The target is the Rieske (2Fe-2S) protein from a Planctomycetota bacterium.

Target sequence: MSDIPAAPTSATPPTPPVEWHPVGNAVDWKDDSGKRIQVGARRIGIYKHAGGWYALKDVCPHAGVPLAQGPVFEGSVMCVGHGWRFSLTSGEWVGGSPGYKVATYPVRLREDGVLEVQV

Starting minibinder: SKLLKFPKALKMIVAYQLDNPDDPPDKDSAESLRNANKEMMKKFPKKAQKELSKKFEKFLKALLNDLKKAEKEYKKFEKLYKKYVKELEQ

Co-folded model of the target and the binder:
Amino acid sequence: MSDIPAAPTSATPPTPPVEWHPVGNAVDWKDDSGKRIQVGARRIGIYKHAGGWYALKDVCPHAGVPLAQGPVFEGSVMCVGHGWRFSLTSGEWVGGSPGYKVATYPVRLREDGVLEVQV
Amino acid sequence: SKLLKFPKALKMIVAYQLDNPDDPPDKDSAESLRNANKEMMKKFPKKAQKELSKKFEKFLKALLNDLKKAEKEYKKFEKLYKKYVKELEQ
């Protein structure tokens, strides 16, 4: 006899976890570069830099160009439109006022060499 | 050299601005570019920092006011920057 589900507890249920999505083979990224990747309706830049992997929402607020097309250096990606730089780790506008931030996402590298992003 | 990524980035911005005259840089662009230059200057000896910063400011003023002049000032900055990168790597 299966149990009927219990009534909800007094606590608000946690937000369902986002899922890991494969985004390509890590060998396809050059050092200090990014690629725009589509995950569902989302455009995400995936970056290789200084031995690490990073993911930022792929939007440049000034120029309408993909952020992932920009040069990657010193822990940041620079938009080629107007030279805004965003930290790869935090998404924060480097040296910016009023502290604009681009969303970041976890990235992992599988043992088989496939990169995944959690969105 | 990874140090050469910075002047390459500046070249890309000049190219964008030449192709997009209706989308000029503003004070936030200047703030961001100064911060990037300041961060890169920390990698050079103090004498080089002073000389490079002078040329960078001429480039930045031109970028905001006169794109044809900006390309000329970029080339002067790039030349000096590459000279100091070569000296660092010897």

All structures and outcomes here are computed predictions, and none has been tested by experiment.

The first step is K2E, at the start of the binder's first helix, where the lysine forms a salt bridge with target D32. The variant's predicted grip on the target loosens, and it has no reliable bound position. Putting an acid opposite an aspartate probably turns attraction into repulsion. The starting design remains the template, the best design so far and the one we mutate next.

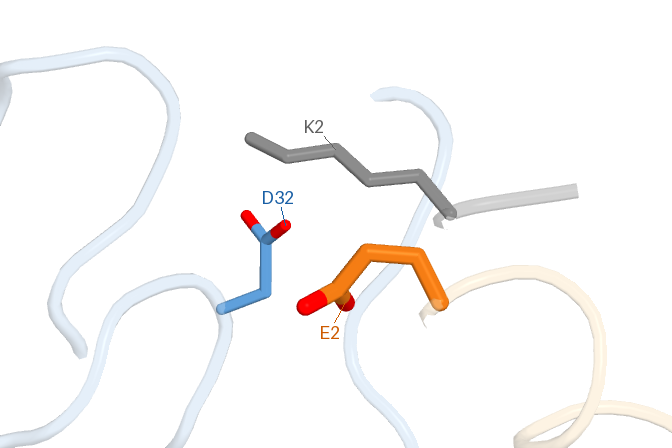
K2E beside target D32, with the old side chain in gray, the new one in orange and the target in blue. Here and below, any dashes link polar atoms that lie close in one sampled model; the text goes by what most predictions agree on, which may be fewer bonds.

Further along helix 1, I13M replaces an isoleucine that rests against target V80. Here the mutation keeps predicted binding about steady, so the template stays. Methionine lies against target H82 and G83 instead, while binder K5 gains a salt bridge to target D32 and binder A9 reaches target F73. The flexible chain seems to trade one set of contacts for another of similar worth.

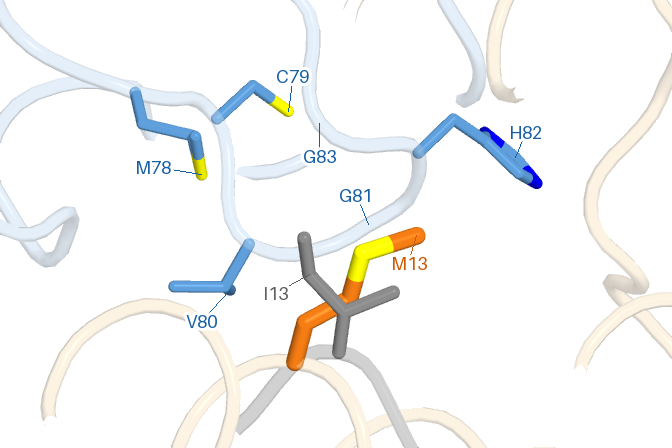
I13M with the target stretch from M78 to G83.

In helix 2, S32E changes a serine that hydrogen-bonds to the backbone of target G83. Following this mutation, the modelled complex is far less stable, and the binder cannot be placed with confidence. A serine this close to the target's main chain probably leaves little room for a longer, charged group. We keep the serine.

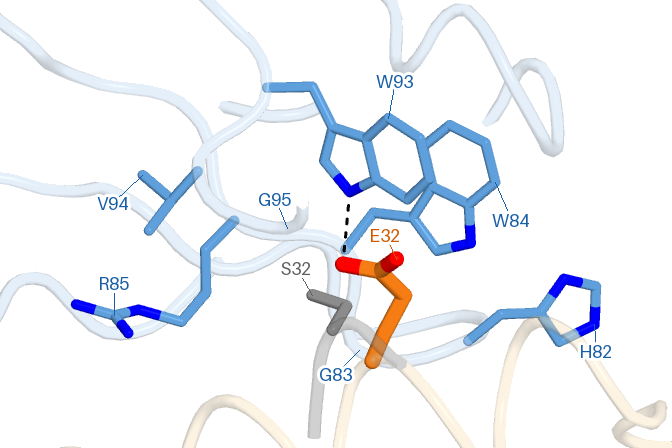
S32E among target G83, W84, R85 and W93.

Binder E39, also in helix 2, makes a salt bridge with target R85 but sits near the like charge of target E74. With E39H, the binder is likely on par with the template, which is retained. Histidine touches and hydrogen-bonds to target E74, and binder D26 gains a hydrogen bond to target H62. Relief of the repulsion may roughly pay for the lost bridge.

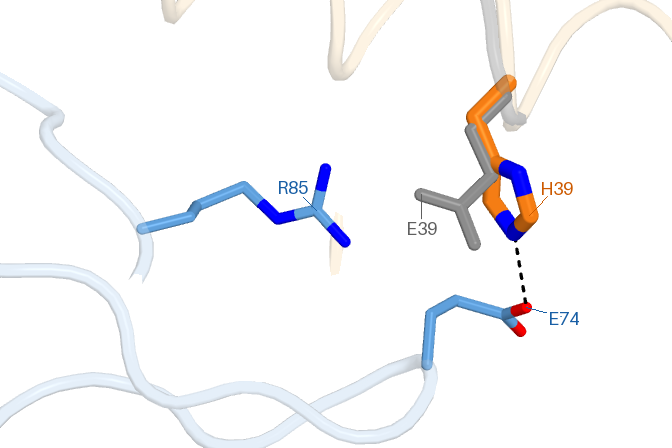
E39H with target E74 and R85.

One turn earlier, N35Y replaces an asparagine that lies against G95 in a target loop. The variant's computed grip tightens, and it becomes the template. Tyrosine keeps the contact with target G95 and extends it to V94. Glycine leaves its backbone exposed, and a flat ring is plausibly a better cover for that surface than a small amide.

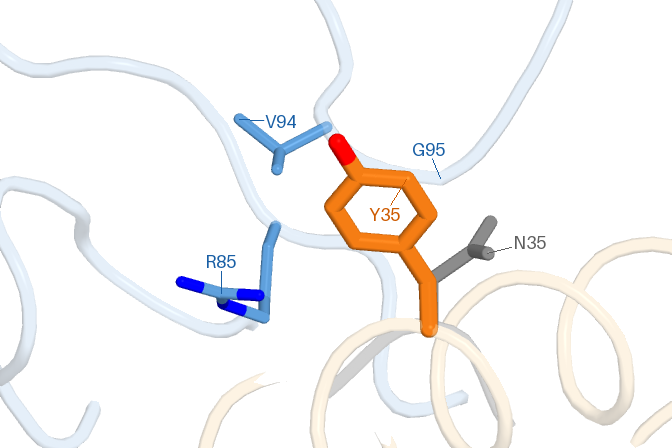
N35Y with target R85, V94 and G95.

Next door, A36L enlarges an alanine that touches target R85. This sharply lowers predicted binding relative to the N35Y template. Leucine reaches target F73 as well as R85, but binder F6 loses target F73 and binder L33 loses target M78, with binder K5 and A9 picking up contacts there instead. I suspect the extra bulk changes how both helices sit.

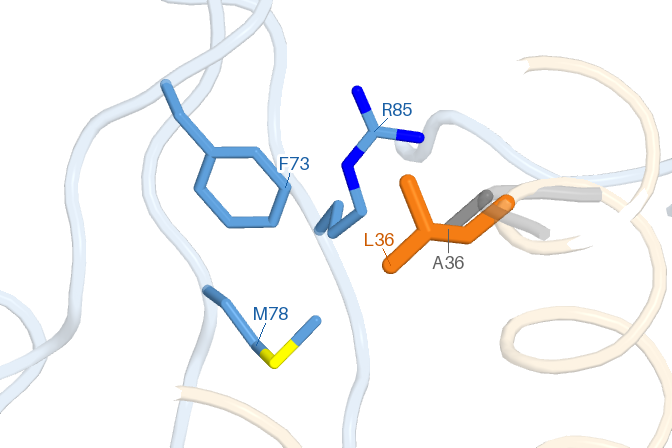
A36L with target F73, M78 and R85.

Back in helix 1, I13R puts a charge where isoleucine meets target V80. After this change the complex is predicted to be much less stable, with no dependable arrangement of the partners. Since methionine is tolerated, length alone is an unlikely cause. The cost of burying a broad, charged guanidinium group is a better guess.

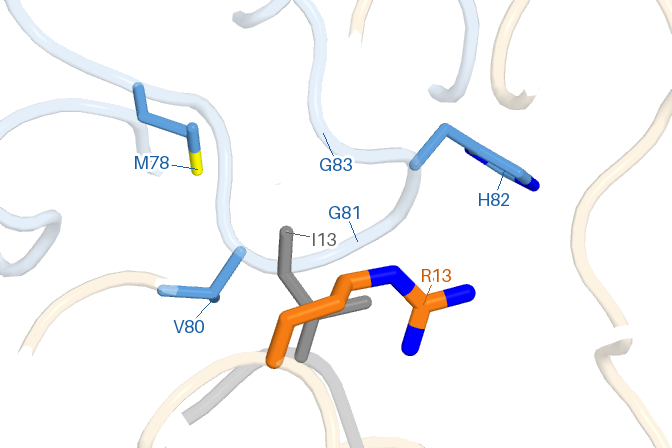
I13R with target M78, V80, G81, H82 and G83.

M40R alters a helix 2 methionine that leans on target E74. The result is likely a far poorer binder than the template, and its position on the target is uncertain. One might expect arginine to pair with that glutamate, but a nearby opposite charge does not guarantee a salt bridge. There are no trustworthy contacts to explain the loss.

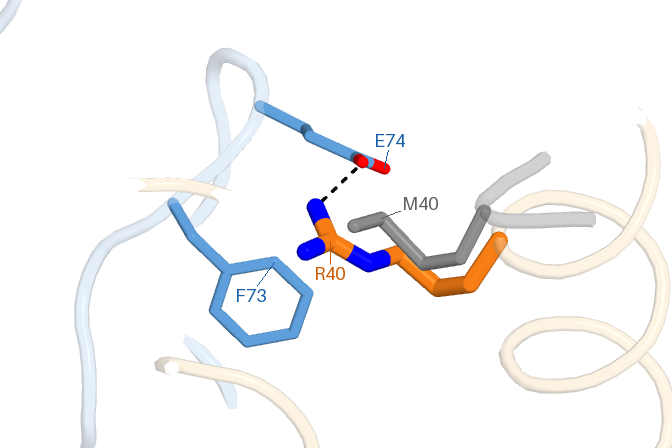
M40R beside target F73 and E74.

The next step, K5Y, changes a helix 1 lysine that lies against target D32 in the template. The modelled grip loosens greatly. Yet tyrosine keeps that contact and adds a hydrogen bond to the same aspartate, while binder I13 and L33 both reach target G83. These gains do not account for the outcome, though losing a positive charge beside an acid may contribute.

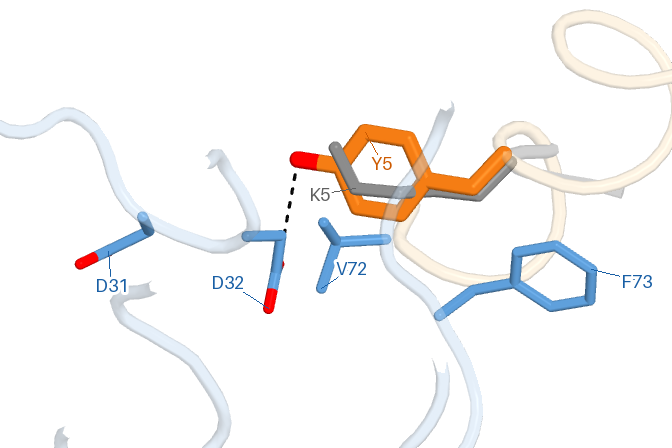
K5Y with target D31, D32, V72 and F73.

Y35L swaps the helix 2 tyrosine covering target V94 and G95 for a branched aliphatic residue. Here the mutation lowers computed binding by a wide margin. Leucine touches only target G95, and binder E31 loses its own contact with that glycine. Hydrophobicity alone is apparently not enough, and the ring's reach or flatness probably matters.

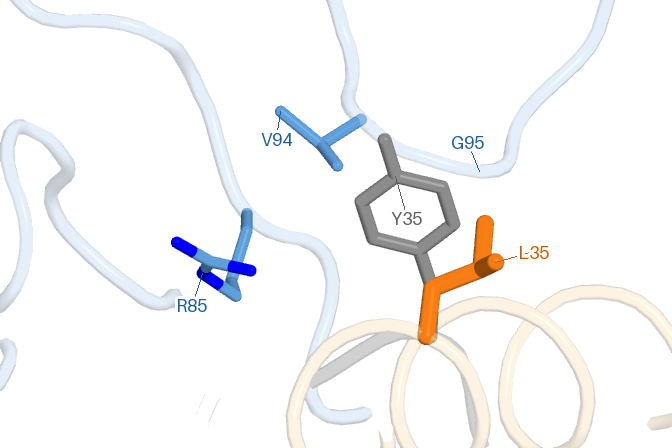
Y35L with target R85, V94 and G95.

Y35K puts a long, flexible, charged chain in place of the same ring over target V94 and G95. Following Y35K, the predicted complex is less stable. Lysine also holds target G95 and misses V94, although binder K5 and M40 pick up target F73. This again suggests that the ring suits the loop, and Y35 stays in the template.

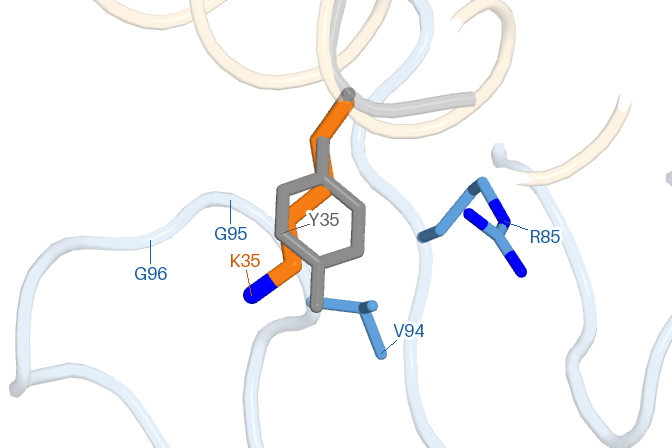
Y35K with target R85 and the loop from V94 to G96.

Further along helix 2, K43M replaces a lysine that is salt-bridged to target E74. This is likely a much poorer binder than the template. Methionine only grazes the glutamate. The two side chains are of similar size, so the charge is probably what makes lysine useful here.

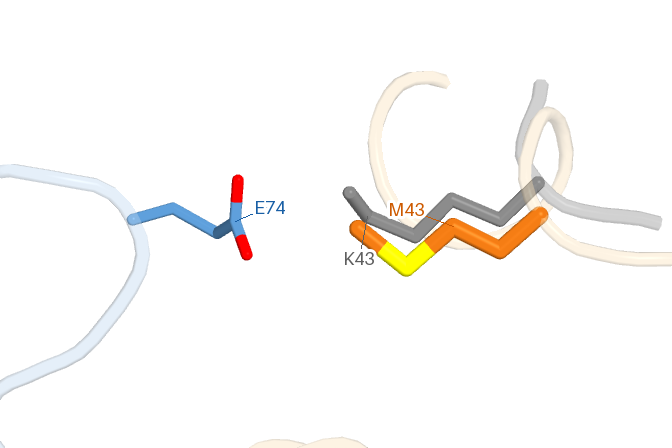
K43M opposite target E74.

I13W brings a large aromatic group to the helix 1 position where isoleucine contacts target V80. The variant's expected grip loosens severely, and no well-defined complex emerges. Taken with methionine and arginine, this suggests a confined site that accepts a medium-sized nonpolar chain but cannot fit a rigid indole.

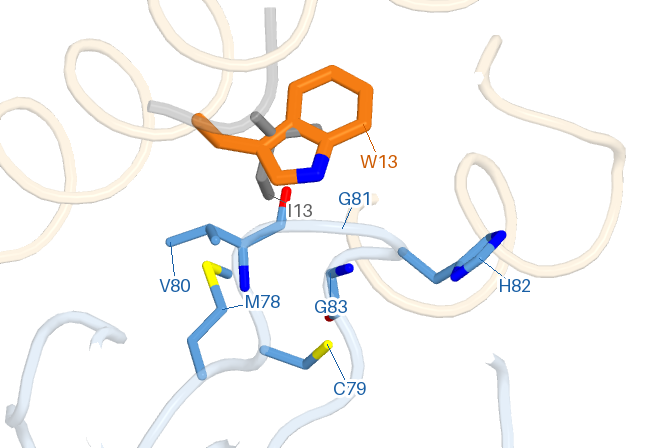
I13W with target residues M78 through G83.

One turn on, Y16F removes the hydroxyl from a tyrosine lying across target V65, V80 and G81. Here the change greatly lowers predicted binding. Phenylalanine keeps those partners, but elsewhere binder P24 loses its backbone hydrogen bond to target H82, and binder E31 and L33 come away from target G95 and M78, respectively. The hydroxyl may help seat the binder, though the ring's own contacts do not show how.

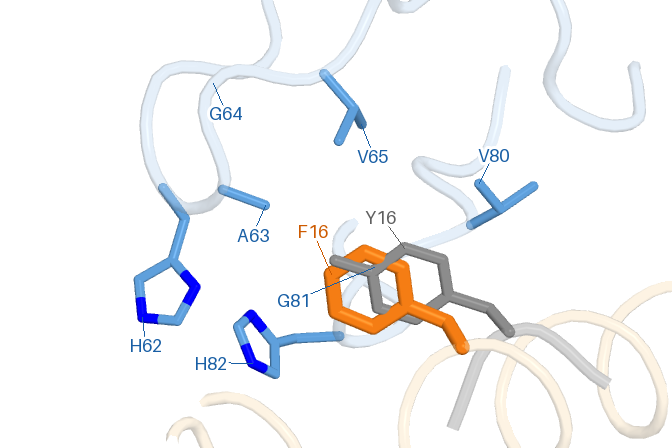
Y16F with target V65, V80, G81 and their neighbours.

Beside it, Q17T shortens a glutamine that hydrogen-bonds to the backbone of target G81. With threonine in place, the computed complex is less stable. The new residue makes no persistent contact, and binder E31 loses target G95 while binder K5 gains target F73. Threonine is polar too, but probably too short to span the gap.

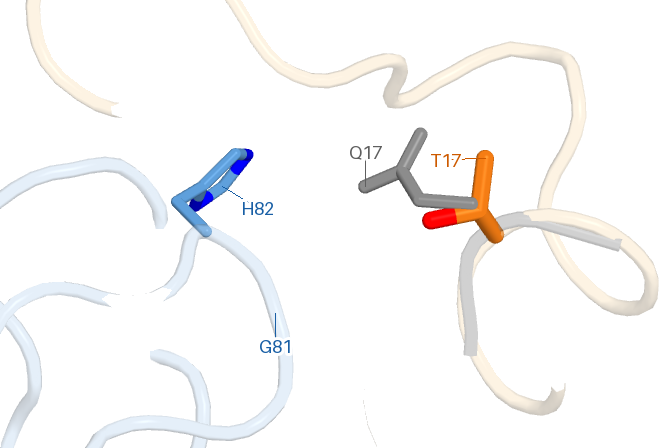
Q17T near target G81 and H82.

E39Y returns to the helix 2 glutamate that pairs with target R85 close to target E74. The variant is likely a far weaker binder than the template, and it finds no convincing place on the target. Histidine also gives up the salt bridge, at little overall cost, so tyrosine may be too bulky or unable to make the compensating bond to target E74.

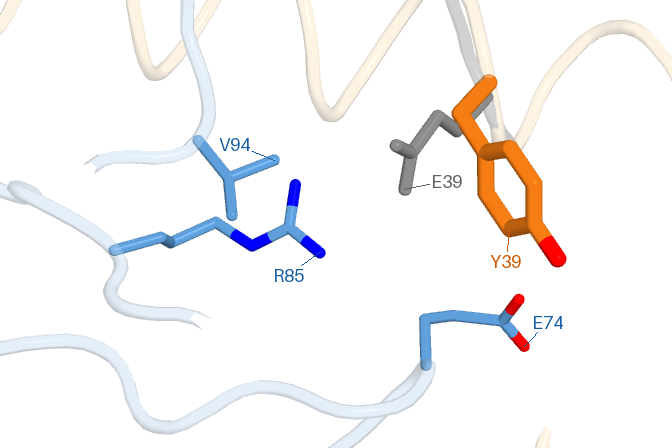
E39Y laid onto the earlier design's pose, with target E74, R85 and V94.

D23Y lies in the loop between the binder's first two helices, where aspartate touches target H82 and hydrogen-bonds to it through both side chain and backbone. The predicted grip tightens greatly, making N35Y+D23Y the template. Tyrosine retains only the backbone bond. Binder P24 loses its bond to target H82, but binder Q17 gains one, and binder I13 and K5 reach target G83 and F73, respectively. The ring has no evident partner, so the benefit may be indirect, through a reseating of the loop and helix 1.

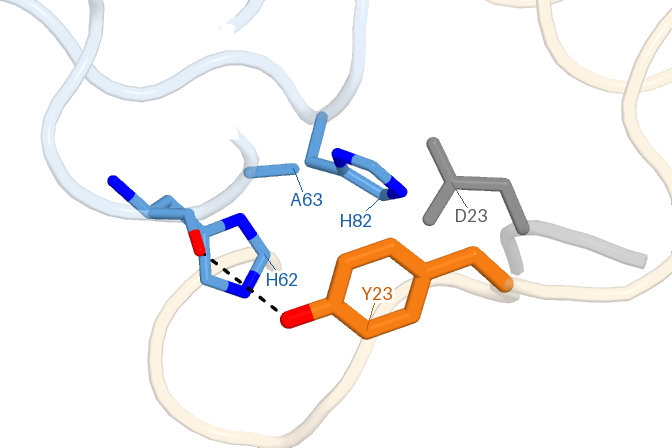
D23Y with target H62, A63 and H82.

Early in helix 2, S29P replaces a serine that rests on target H82 and hydrogen-bonds to its backbone. Here modelled binding falls steeply against the new template. Proline still touches the histidine but cannot donate a hydrogen bond. Binder Q17 and Y23 also lose their bonds to target H82, and binder D28 leaves target W84. New contacts with target D32, H62 and V65 apparently cannot replace that network.

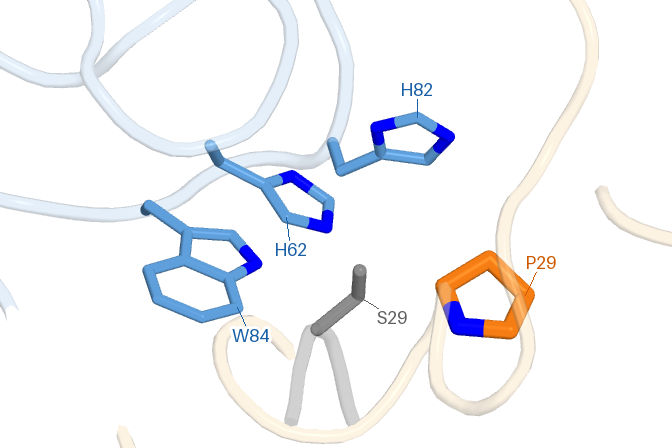
S29P with target H62, H82 and W84.

E31D shortens a helix 2 glutamate that lies against target W93 and G95 and hydrogen-bonds to the side chain and backbone of target S97. Following E31D, the complex is predicted to be about equally stable, and the template is unchanged. Aspartate loses those bonds and only brushes target W93 and G95, which suggests that these contacts add little net stability.

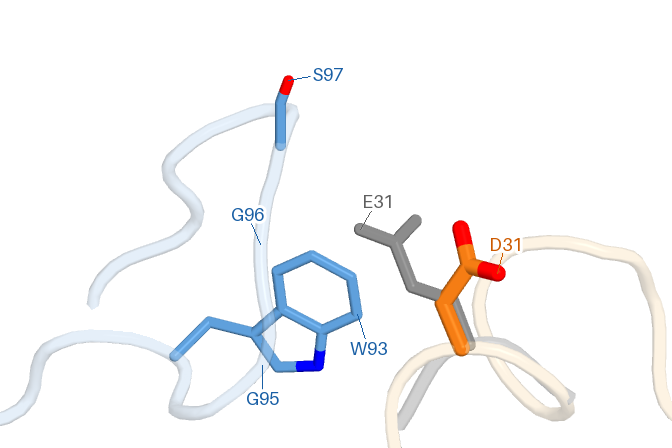
E31D with target W93, G95, G96 and S97.

The best design overall is N35Y+D23Y, predicted to bind far better than the start and modelled with a confident interface.

Its sequence: SKLLKFPKALKMIVAYQLDNPDYPPDKDSAESLRYANKEMMKKFPKKAQKELSKKFEKFLKALLNDLKKAEKEYKKFEKLYKKYVKELEQ

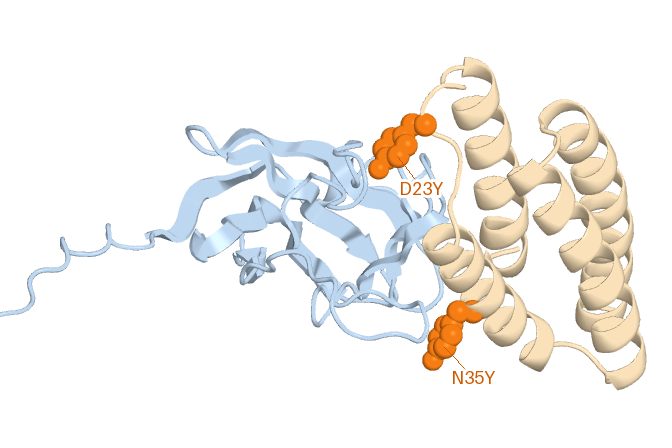
The whole final complex, with the target pale blue, the binder pale orange and binder Y23 and Y35 as orange spheres.

The predictions favor a binder that holds the target's V80 to R85 stretch with closely fitted hydrogen bonds, many to the main chain. On the binder, that means the reach of glutamine at 17, small serines at 29 and 32, and a backbone bond from 23 to target H82. Tyrosine is favored at 35, where it covers target V94 to G96, and at 16 and 23 for reasons the direct contacts leave unclear. Position 13 suits a medium-sized nonpolar chain near target V80, while 36 does better as alanine than leucine, and 40 as methionine than arginine.

Near the target's acidic D32 and E74, the predictions favor keeping the binder's lysines at 2, 5 and 43, although K2 has no steady contact in the final complex. There is some latitude at binder 31, which accepts a shorter acid, and at 39, which accepts histidine but not tyrosine. The changes to avoid are a large or charged residue at 13 or 32, more bulk at 36, proline at 29, a shorter chain at 17, and loss of the ring at 35 or the hydroxyl at 16. Added contacts alone are a poor guide, since several variants gain them while predicted binding falls.